Substitutions in a nanobody against an ArsR-type HTH protein

The target is an HTH arsR-type domain-containing protein from Bacteria candidate phyla.

Target sequence, possibly a single domain: MNNLQLHEQYLKVLASKKRLHILLYLRRNKLATVNELADAIDLKKQATSKHLRILRLAKIVKPNKKGLFVKYRLALPQEKMVRQVLSVIQ

Starting nanobody, numbered sequentially along the chain: QVKLQQSGGGLVQPGGSLRLSCAASESLNYDSIMGWYRQAPGNQRELVATISSFGFTMYADSVKGRFTISRDNAKNTVYLQMNNLEPGDTAVYYCNLDVMSESDDDYDYWGQGTQVTVSS

Predicted complex (target, then binder):
Amino acid sequence: MNNLQLHEQYLKVLASKKRLHILLYLRRNKLATVNELADAIDLKKQATSKHLRILRLAKIVKPNKKGLFVKYRLALPQEKMVRQVLSVIQ
Amino acid sequence: QVKLQQSGGGLVQPGGSLRLSCAASESLNYDSIMGWYRQAPGNQRELVATISSFGFTMYADSVKGRFTISRDNAKNTVYLQMNNLEPGDTAVYYCNLDVMSESDDDYDYWGQGTQVTVSS
Repeated sequence: MNNLQLHEQYLKVLASKKRLHILLYLRRNKLATVNELADAIDLKKQATSKHLRILRLAKIVKPNKKGLFVKYRLALPQEKMVRQVLSVIQ
Repeated sequence: QVKLQQSGGGLVQPGGSLRLSCAASESLNYDSIMGWYRQAPGNQRELVATISSFGFTMYADSVKGRFTISRDNAKNTVYLQMNNLEPGDTAVYYCNLDVMSESDDDYDYWGQGTQVTVSS
């Protein structure tokens, strides 16, 4: 896979207002459940979970099992493209 | 309504290869995740591999390095290339399509299943 193709894939994942809201929320709050994210971005749990699955497949977020609930966090180390986009949109 | 038509599969000796195909009746250019799951007799259905509409993939640990999932947008088709097959890979394989909805409607589609049998 060439570098431009990988850049395109990341940019397409980030081309969603709801996914960007999830990432900004996680940057601020570190950890969140699906329900907390759903409330924050004004979506139902099912739609929010699907956005999180897309982000997880790209390794932008990771699940973190805390007792009975799965909480999500930004992946570390984070992809440079993702870090740059988030720094610009604040 | 999307329909998933599976093909491929069959009987193969250990170490052999098979390629499964799953053709969707509609374009797959929207936010979506397609995947392959498998179910052996007496077991629960388990994830094998997934691919997002953006090309990112994930594999079960038991198939990493042996299986490759890919997507052909022109043919609305997802493929599972299975190499170095083992008897433990014997199962019915199901294609799954999970489409993103802004309305929270759940569009979760399944193929009909394809038998894979690995035996000497």

All structures and binding changes described here are computational predictions, not experimental observations.

1. With F56W/M100Q, binding is predicted to weaken sharply. In the starting design, our first reference, CDR2's Phe56 lies against target Gln9, Tyr10, Val13, Leu57 and Ala58, and CDR3's Met100 against Lys50, His51 and Ile54. The variant cannot be placed reliably, so its contacts tell us nothing about either substitution. Both are dropped.

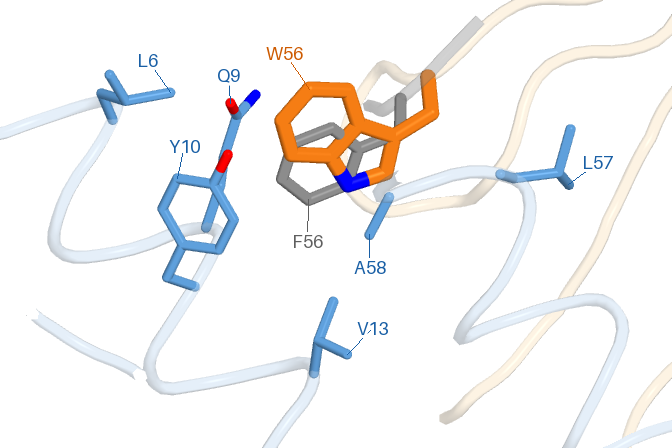
F56W near target Tyr10, Val13 and Leu57, with the old side chain gray, the new one orange and target residues blue. Throughout, dashed lines are the polar contacts of just the one model drawn; the discussion ignores those that don't recur across predictions.

2. Against the target, the M100L variant is predicted to outperform the reference. Leucine keeps target Lys50 and His51 and trades Ile54 for Ala47. A branched, less flexible side chain may suit this helical surface in the present background. M100L is carried forward.

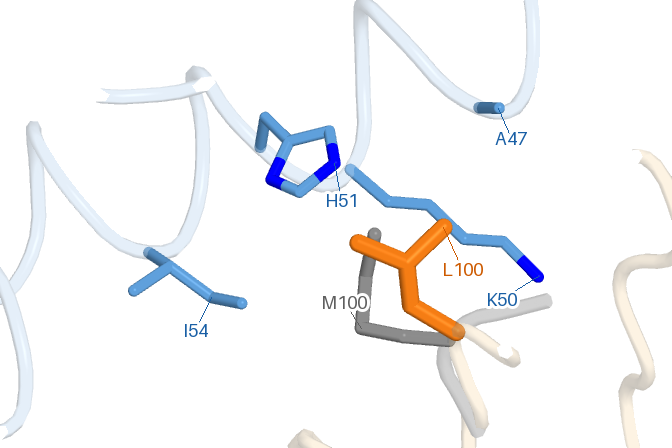
M100L with target Ala47, Lys50, His51 and Ile54.

3. With F54P/V99A, the binder is expected to hold the target more firmly. In CDR2, Pro54 rests on target Gln9, Lys12 and Val13, giving up phenylalanine's Ile54 contact and backbone hydrogen bond to Gln9. In CDR3, Ala99 makes a backbone hydrogen bond to target Lys50, which Val99 only grazed. Either loop could account for the gain, and both substitutions stay.

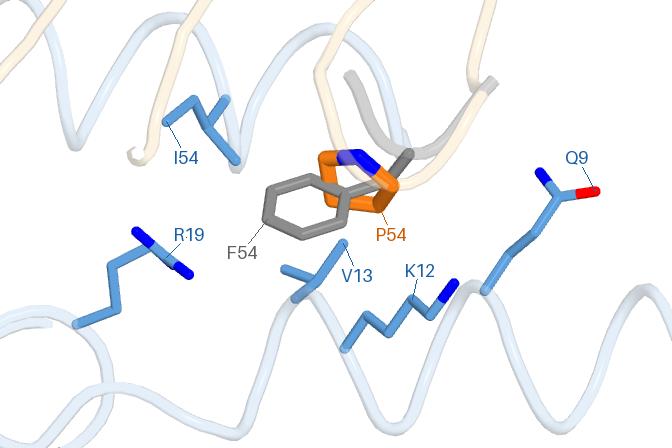
F54P with target Gln9, Lys12, Val13 and Ile54.

4. Taken on its own, S101T appears binding-neutral in the model. Neither serine nor threonine at this CDR3 position makes lasting contact with the target, so the added methyl presumably has nothing to act on. Ser101 stays.

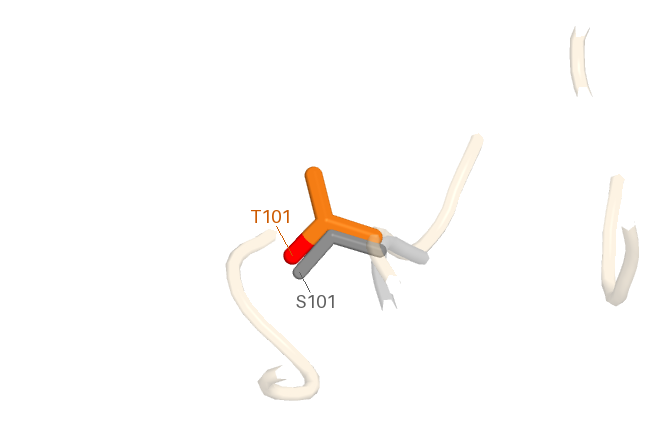
S101T, with no target residue near enough to draw.

5. With S53Y/M58E, predicted binding holds steady. Binder residue 53 stays clear of the target as serine or tyrosine. Glu58, also in CDR2, keeps methionine's contact with target Leu57 and adds a salt bridge to Arg56, while Pro54 gains a backbone hydrogen bond to target Gln9. These additions bring no evident benefit, and the reference stands.

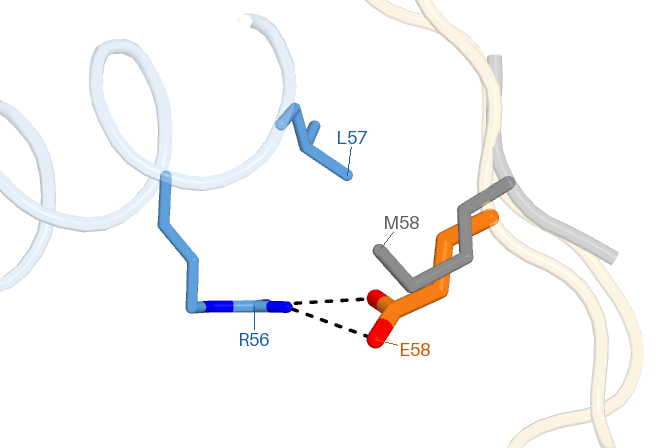
M58E with target Arg56 and Leu57.

6. The D106E variant is computed to perform on par with the reference. CDR3's Asp106 forms a salt bridge with target Lys50. The longer glutamate loses the bridge but lies along Gln46, Ala47 and Lys50 and hydrogen-bonds to the Ala47 backbone. This looks like an even trade, and it is not adopted.

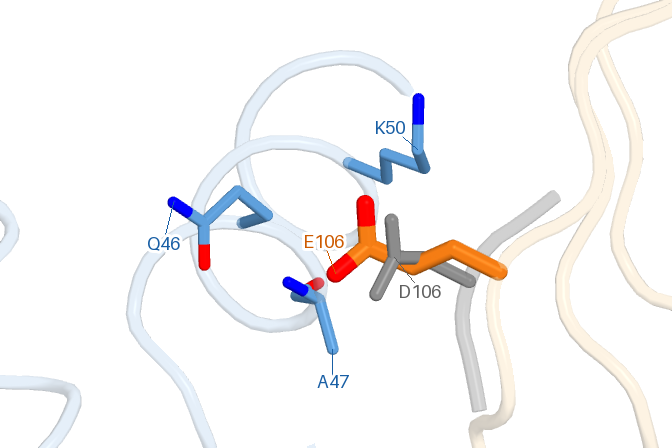
D106E with target Gln46, Ala47 and Lys50.

7. With M58E/D106E/D108E, the binder is predicted to grip the target more tightly. Glu58 exchanges target Leu57 for a salt bridge to Arg56, and Glu106 leaves target Lys50 for Gln46 and Ala47, bonding to the latter's backbone. CDR3's Glu108 loses aspartate's faint touch on Lys50. The first two substitutions appeared in neutral designs and the third has no stable contact, so the source of the gain is unclear. All three enter the reference.

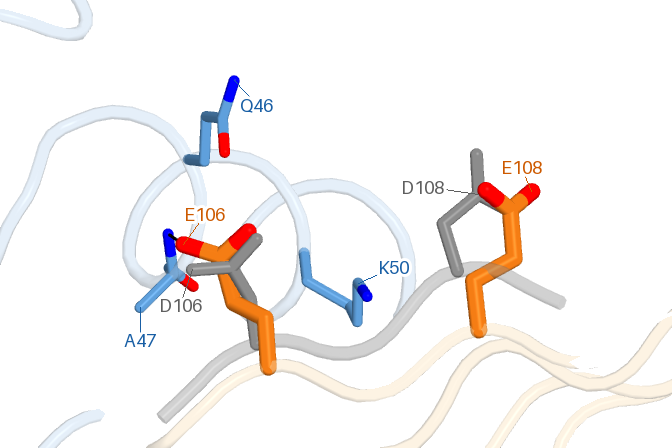
D106E and D108E with target Gln46, Ala47 and Lys50.

8. By itself, F56L appears to disfavor predicted binding strongly. Phe56 spans target Leu6, Gln9, Tyr10 and Val13 on one helical stretch and Leu57 and Ala58 on another. Leucine reaches only the latter stretch, suggesting that hydrophobicity is not enough without the breadth of the ring. Pro54 gains its backbone bond to target Gln9, but Phe56 stays.

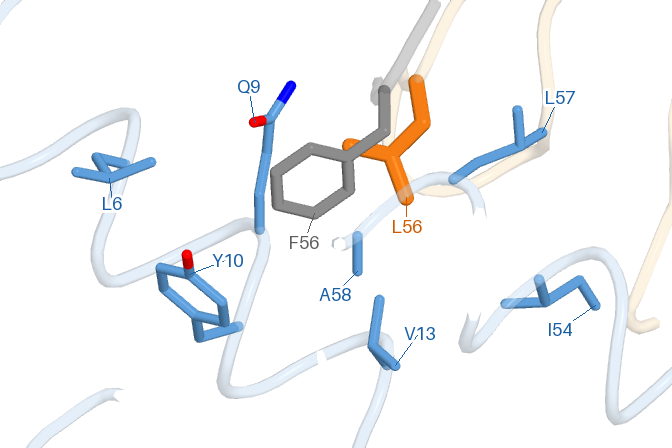
F56L with target Leu6, Tyr10, Val13, Leu57 and Ala58.

9. With T50Y/D98I/D104V, modelled binding falls steeply. In CDR2, Tyr50 lies against target Arg53 and Leu57, which threonine only brushed, and hydrogen-bonds to Arg56. In CDR3, however, Ile98 forfeits aspartate's salt bridges to target Lys50 and Arg53, and Val104 loses both the Leu43 contact and the hydrogen bond to His51. Removing acids from this basic surface is a plausible cause, though none of the changes is isolated. The set is discarded.

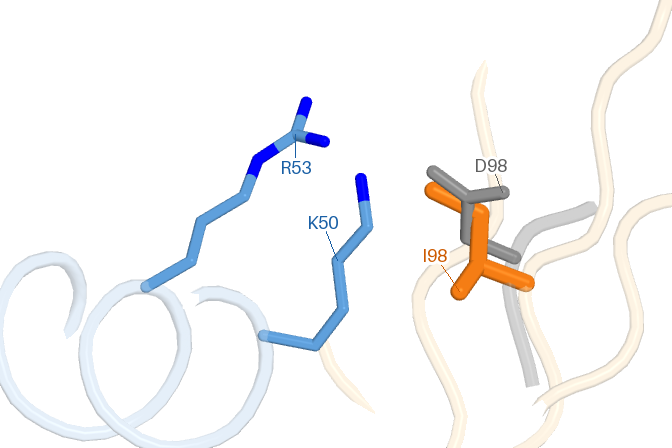
D98I with target Lys50 and Arg53.

10. Against the target, D31H/D98Y/E106L is predicted to fare far worse than the reference. CDR1's His31 reduces a salt bridge with target Arg19 to a hydrogen bond and packing, and loses Ile54. Tyr98 touches target Lys50 without the former salt bridges, and Leu106 meets Gln46 and Lys50 but drops the bond to the Ala47 backbone. Lost charge complementarity again seems likely, and nothing is kept.

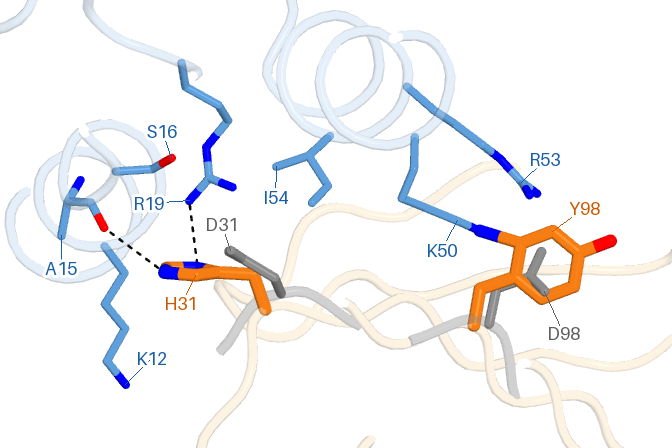
D31H and D98Y with target Arg19, Lys50, Arg53 and Ile54.

11. With F56W, the binder is expected to hold the target less firmly. Tryptophan keeps most of phenylalanine's partners but loses target Val13, even as Pro54 bonds to Gln9. The larger ring probably fits less well between the helices. Phe56 is retained.

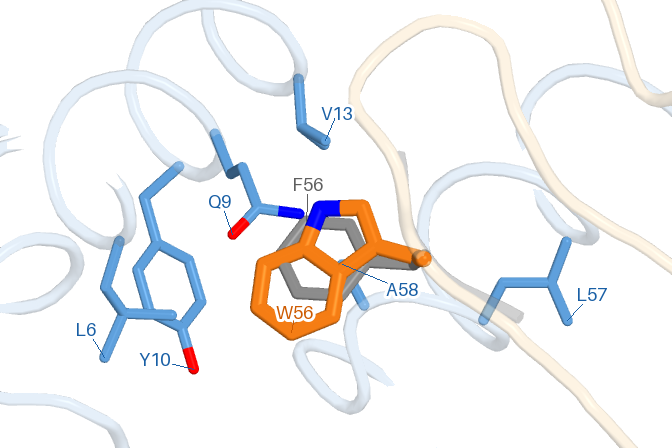
F56W with target Leu6, Tyr10, Val13 and Leu57.

12. Taken together, F56S/D98Q appears highly unfavorable to computed binding. Ser56 contacts only target Leu57, hydrogen-bonding to its backbone and leaving the rest of the hydrophobic patch. Gln98 still touches target Lys50 and hydrogen-bonds to Arg53, but a neutral amide cannot form salt bridges. Either loss could dominate, and Pro54's bond to Gln9 does not rescue the design. The reference stands.

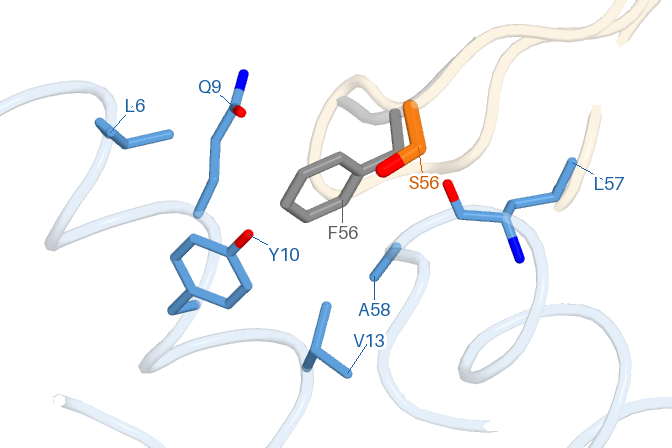
F56S with target Tyr10, Val13, Leu57 and Ala58.

13. With L100M, predicted binding is essentially unchanged. Methionine now meets the same target residues as leucine, Ala47, Lys50 and His51, although binder Asp104 loses its hydrogen bond to His51. Leucine's advantage in design 2 therefore seems to depend on the surrounding sequence. Leu100 stays.

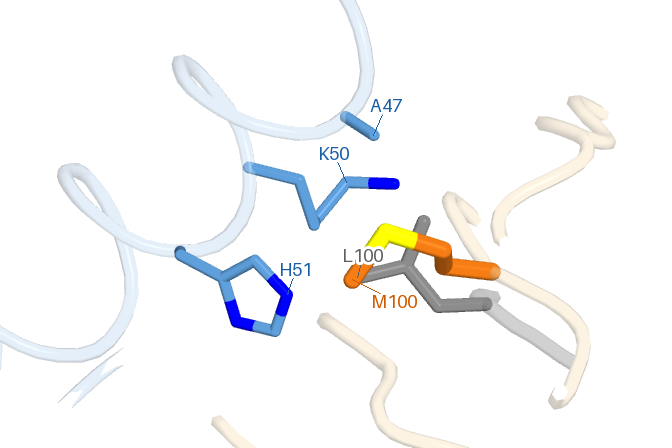
L100M with target Ala47, Lys50 and His51.

14. The F56Y variant is predicted to perform far below the reference. Tyrosine keeps target Gln9, Val13, Leu57 and Ala58 but loses Leu6 and Tyr10, and Pro54 again bonds to Gln9. The added hydroxyl may be poorly accommodated in this largely nonpolar site, shifting the ring. Phe56 remains.

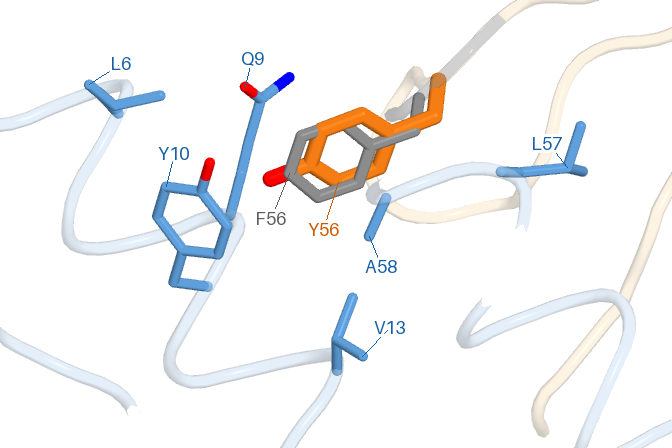
F56Y with target Leu6, Gln9, Tyr10, Val13 and Leu57.

15. With P54Y, the binder is modelled as holding the target about as firmly. Tyr54 behaves like the original phenylalanine, making a backbone hydrogen bond to target Gln9 and lying against Lys12, Val13 and Ile54. The site apparently accepts either a compact ring or an aromatic one. Pro54 is kept.

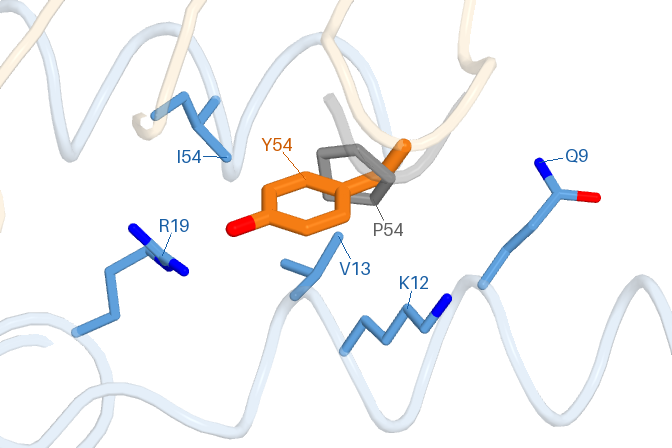
P54Y with target Gln9, Lys12, Val13 and Ile54.

16. As a group, D31E/G55L/E106N appears to disfavor binding in the model. Glu31 preserves the salt bridge to target Arg19 but loses Ile54. CDR2's Leu55, like glycine, only skims target Gln9, to which Pro54 gains a backbone bond. Asn106 gives up target Gln46 and Ala47, backbone bond included, for a contact with Lys50. The cost cannot be assigned to one position, and all are dropped.

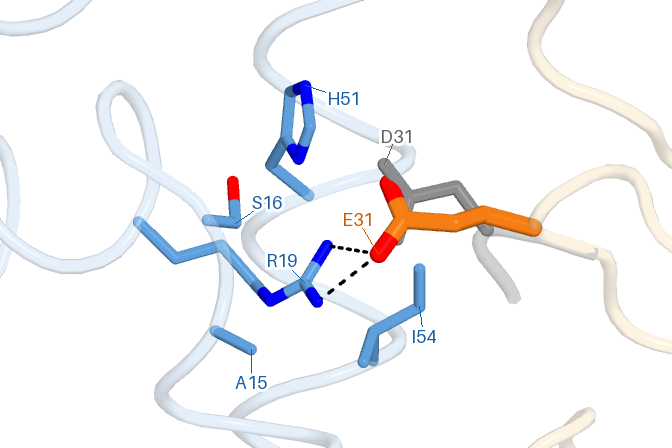
D31E with target Arg19 and Ile54.

17. With P54R/D98Y, binding is predicted to weaken greatly. No reliable arrangement of the complex emerges, so any explanation rests on the reference. Arg54 would put a positive charge near target Lys12, and Tyr98 would remove the acid paired with target Lys50 and Arg53. Neither is adopted.

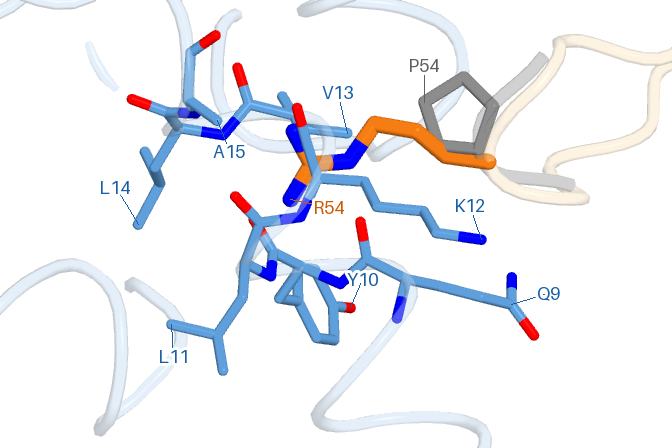
P54R laid onto the reference pose, near target Gln9, Lys12 and Val13.

18. Against the target, L28V/D104E/E106D is predicted to do better than the reference. CDR1's residue 28 makes no persistent contact as leucine or valine. Glu104 keeps aspartate's contact with target Leu43 and hydrogen bond to His51. Asp106 leaves target Gln46 and Ala47 and restores the Lys50 salt bridge. That bridge is a tempting explanation, but the two acids at 106 were equivalent in design 6. The whole set is carried forward.

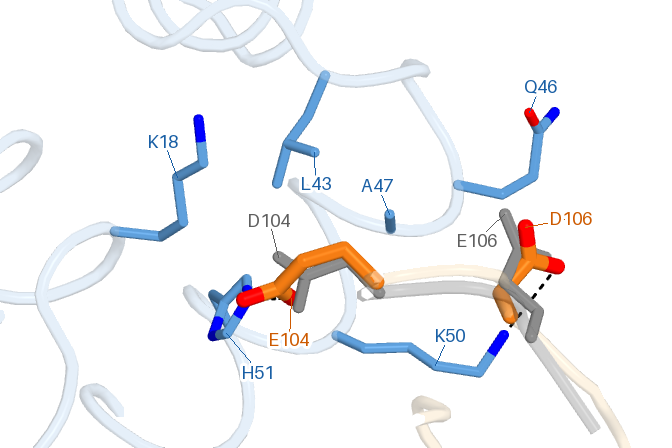
D104E and E106D with target Leu43, Ala47, Lys50 and His51.

19. With T50S, the binder's predicted hold on the target stays about the same. Ser50 hydrogen-bonds to target Arg53, which threonine scarcely reached, but framework Tyr37 loses its own bond to that arginine. Binder Glu104 also picks up target Lys18. One hydrogen bond seems to have replaced another, and Thr50 stays.

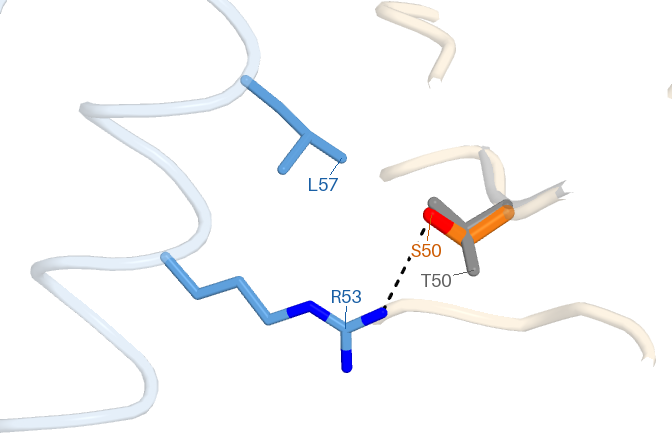
T50S with target Arg53 and Leu57.

The best design overall is design 18. It differs from the start by L28V/F54P/M58E/V99A/M100L/D104E/D108E and is predicted to bind far better, with a confidently modelled interface.

Final sequence: QVKLQQSGGGLVQPGGSLRLSCAASESVNYDSIMGWYRQAPGNQRELVATISSPGFTEYADSVKGRFTISRDNAKNTVYLQMNNLEPGDTAVYYCNLDALSESEDDYEYWGQGTQVTVSS

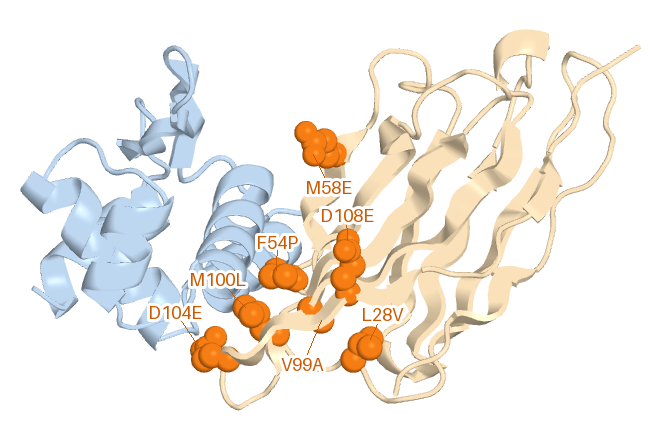
The final complex, with the target pale blue, the binder pale orange and side chains that differ from the start as orange spheres.

The predictions favor a binder that covers the target's hydrophobic patch and meets the neighboring basic residues with acids. The clearest preference is phenylalanine at binder position 56, spanning target Leu6, Tyr10, Val13, Leu57 and Ala58; leucine, tyrosine and tryptophan each do worse alone. Proline or tyrosine suits position 54, against target Lys12 and Val13, and leucine or methionine suits position 100, against Ala47, Lys50 and His51. Binder Ile33, never varied, adds packing against target Arg53, Ile54 and Leu57.

Among the binder's acids, Asp98 pairs with target Lys50 and Arg53, Asp31 with Arg19, Glu58 with Arg56, and Asp106 with Lys50, while Glu104 hydrogen-bonds to His51. Position 106 also accepts glutamate. Every design that replaces Asp98 is predicted to bind far worse, although each carries other substitutions too. The predictions thus argue against neutralizing these acids, changing the size or polarity of the ring at 56, or treating an extra hydrogen bond as evidence of a better design.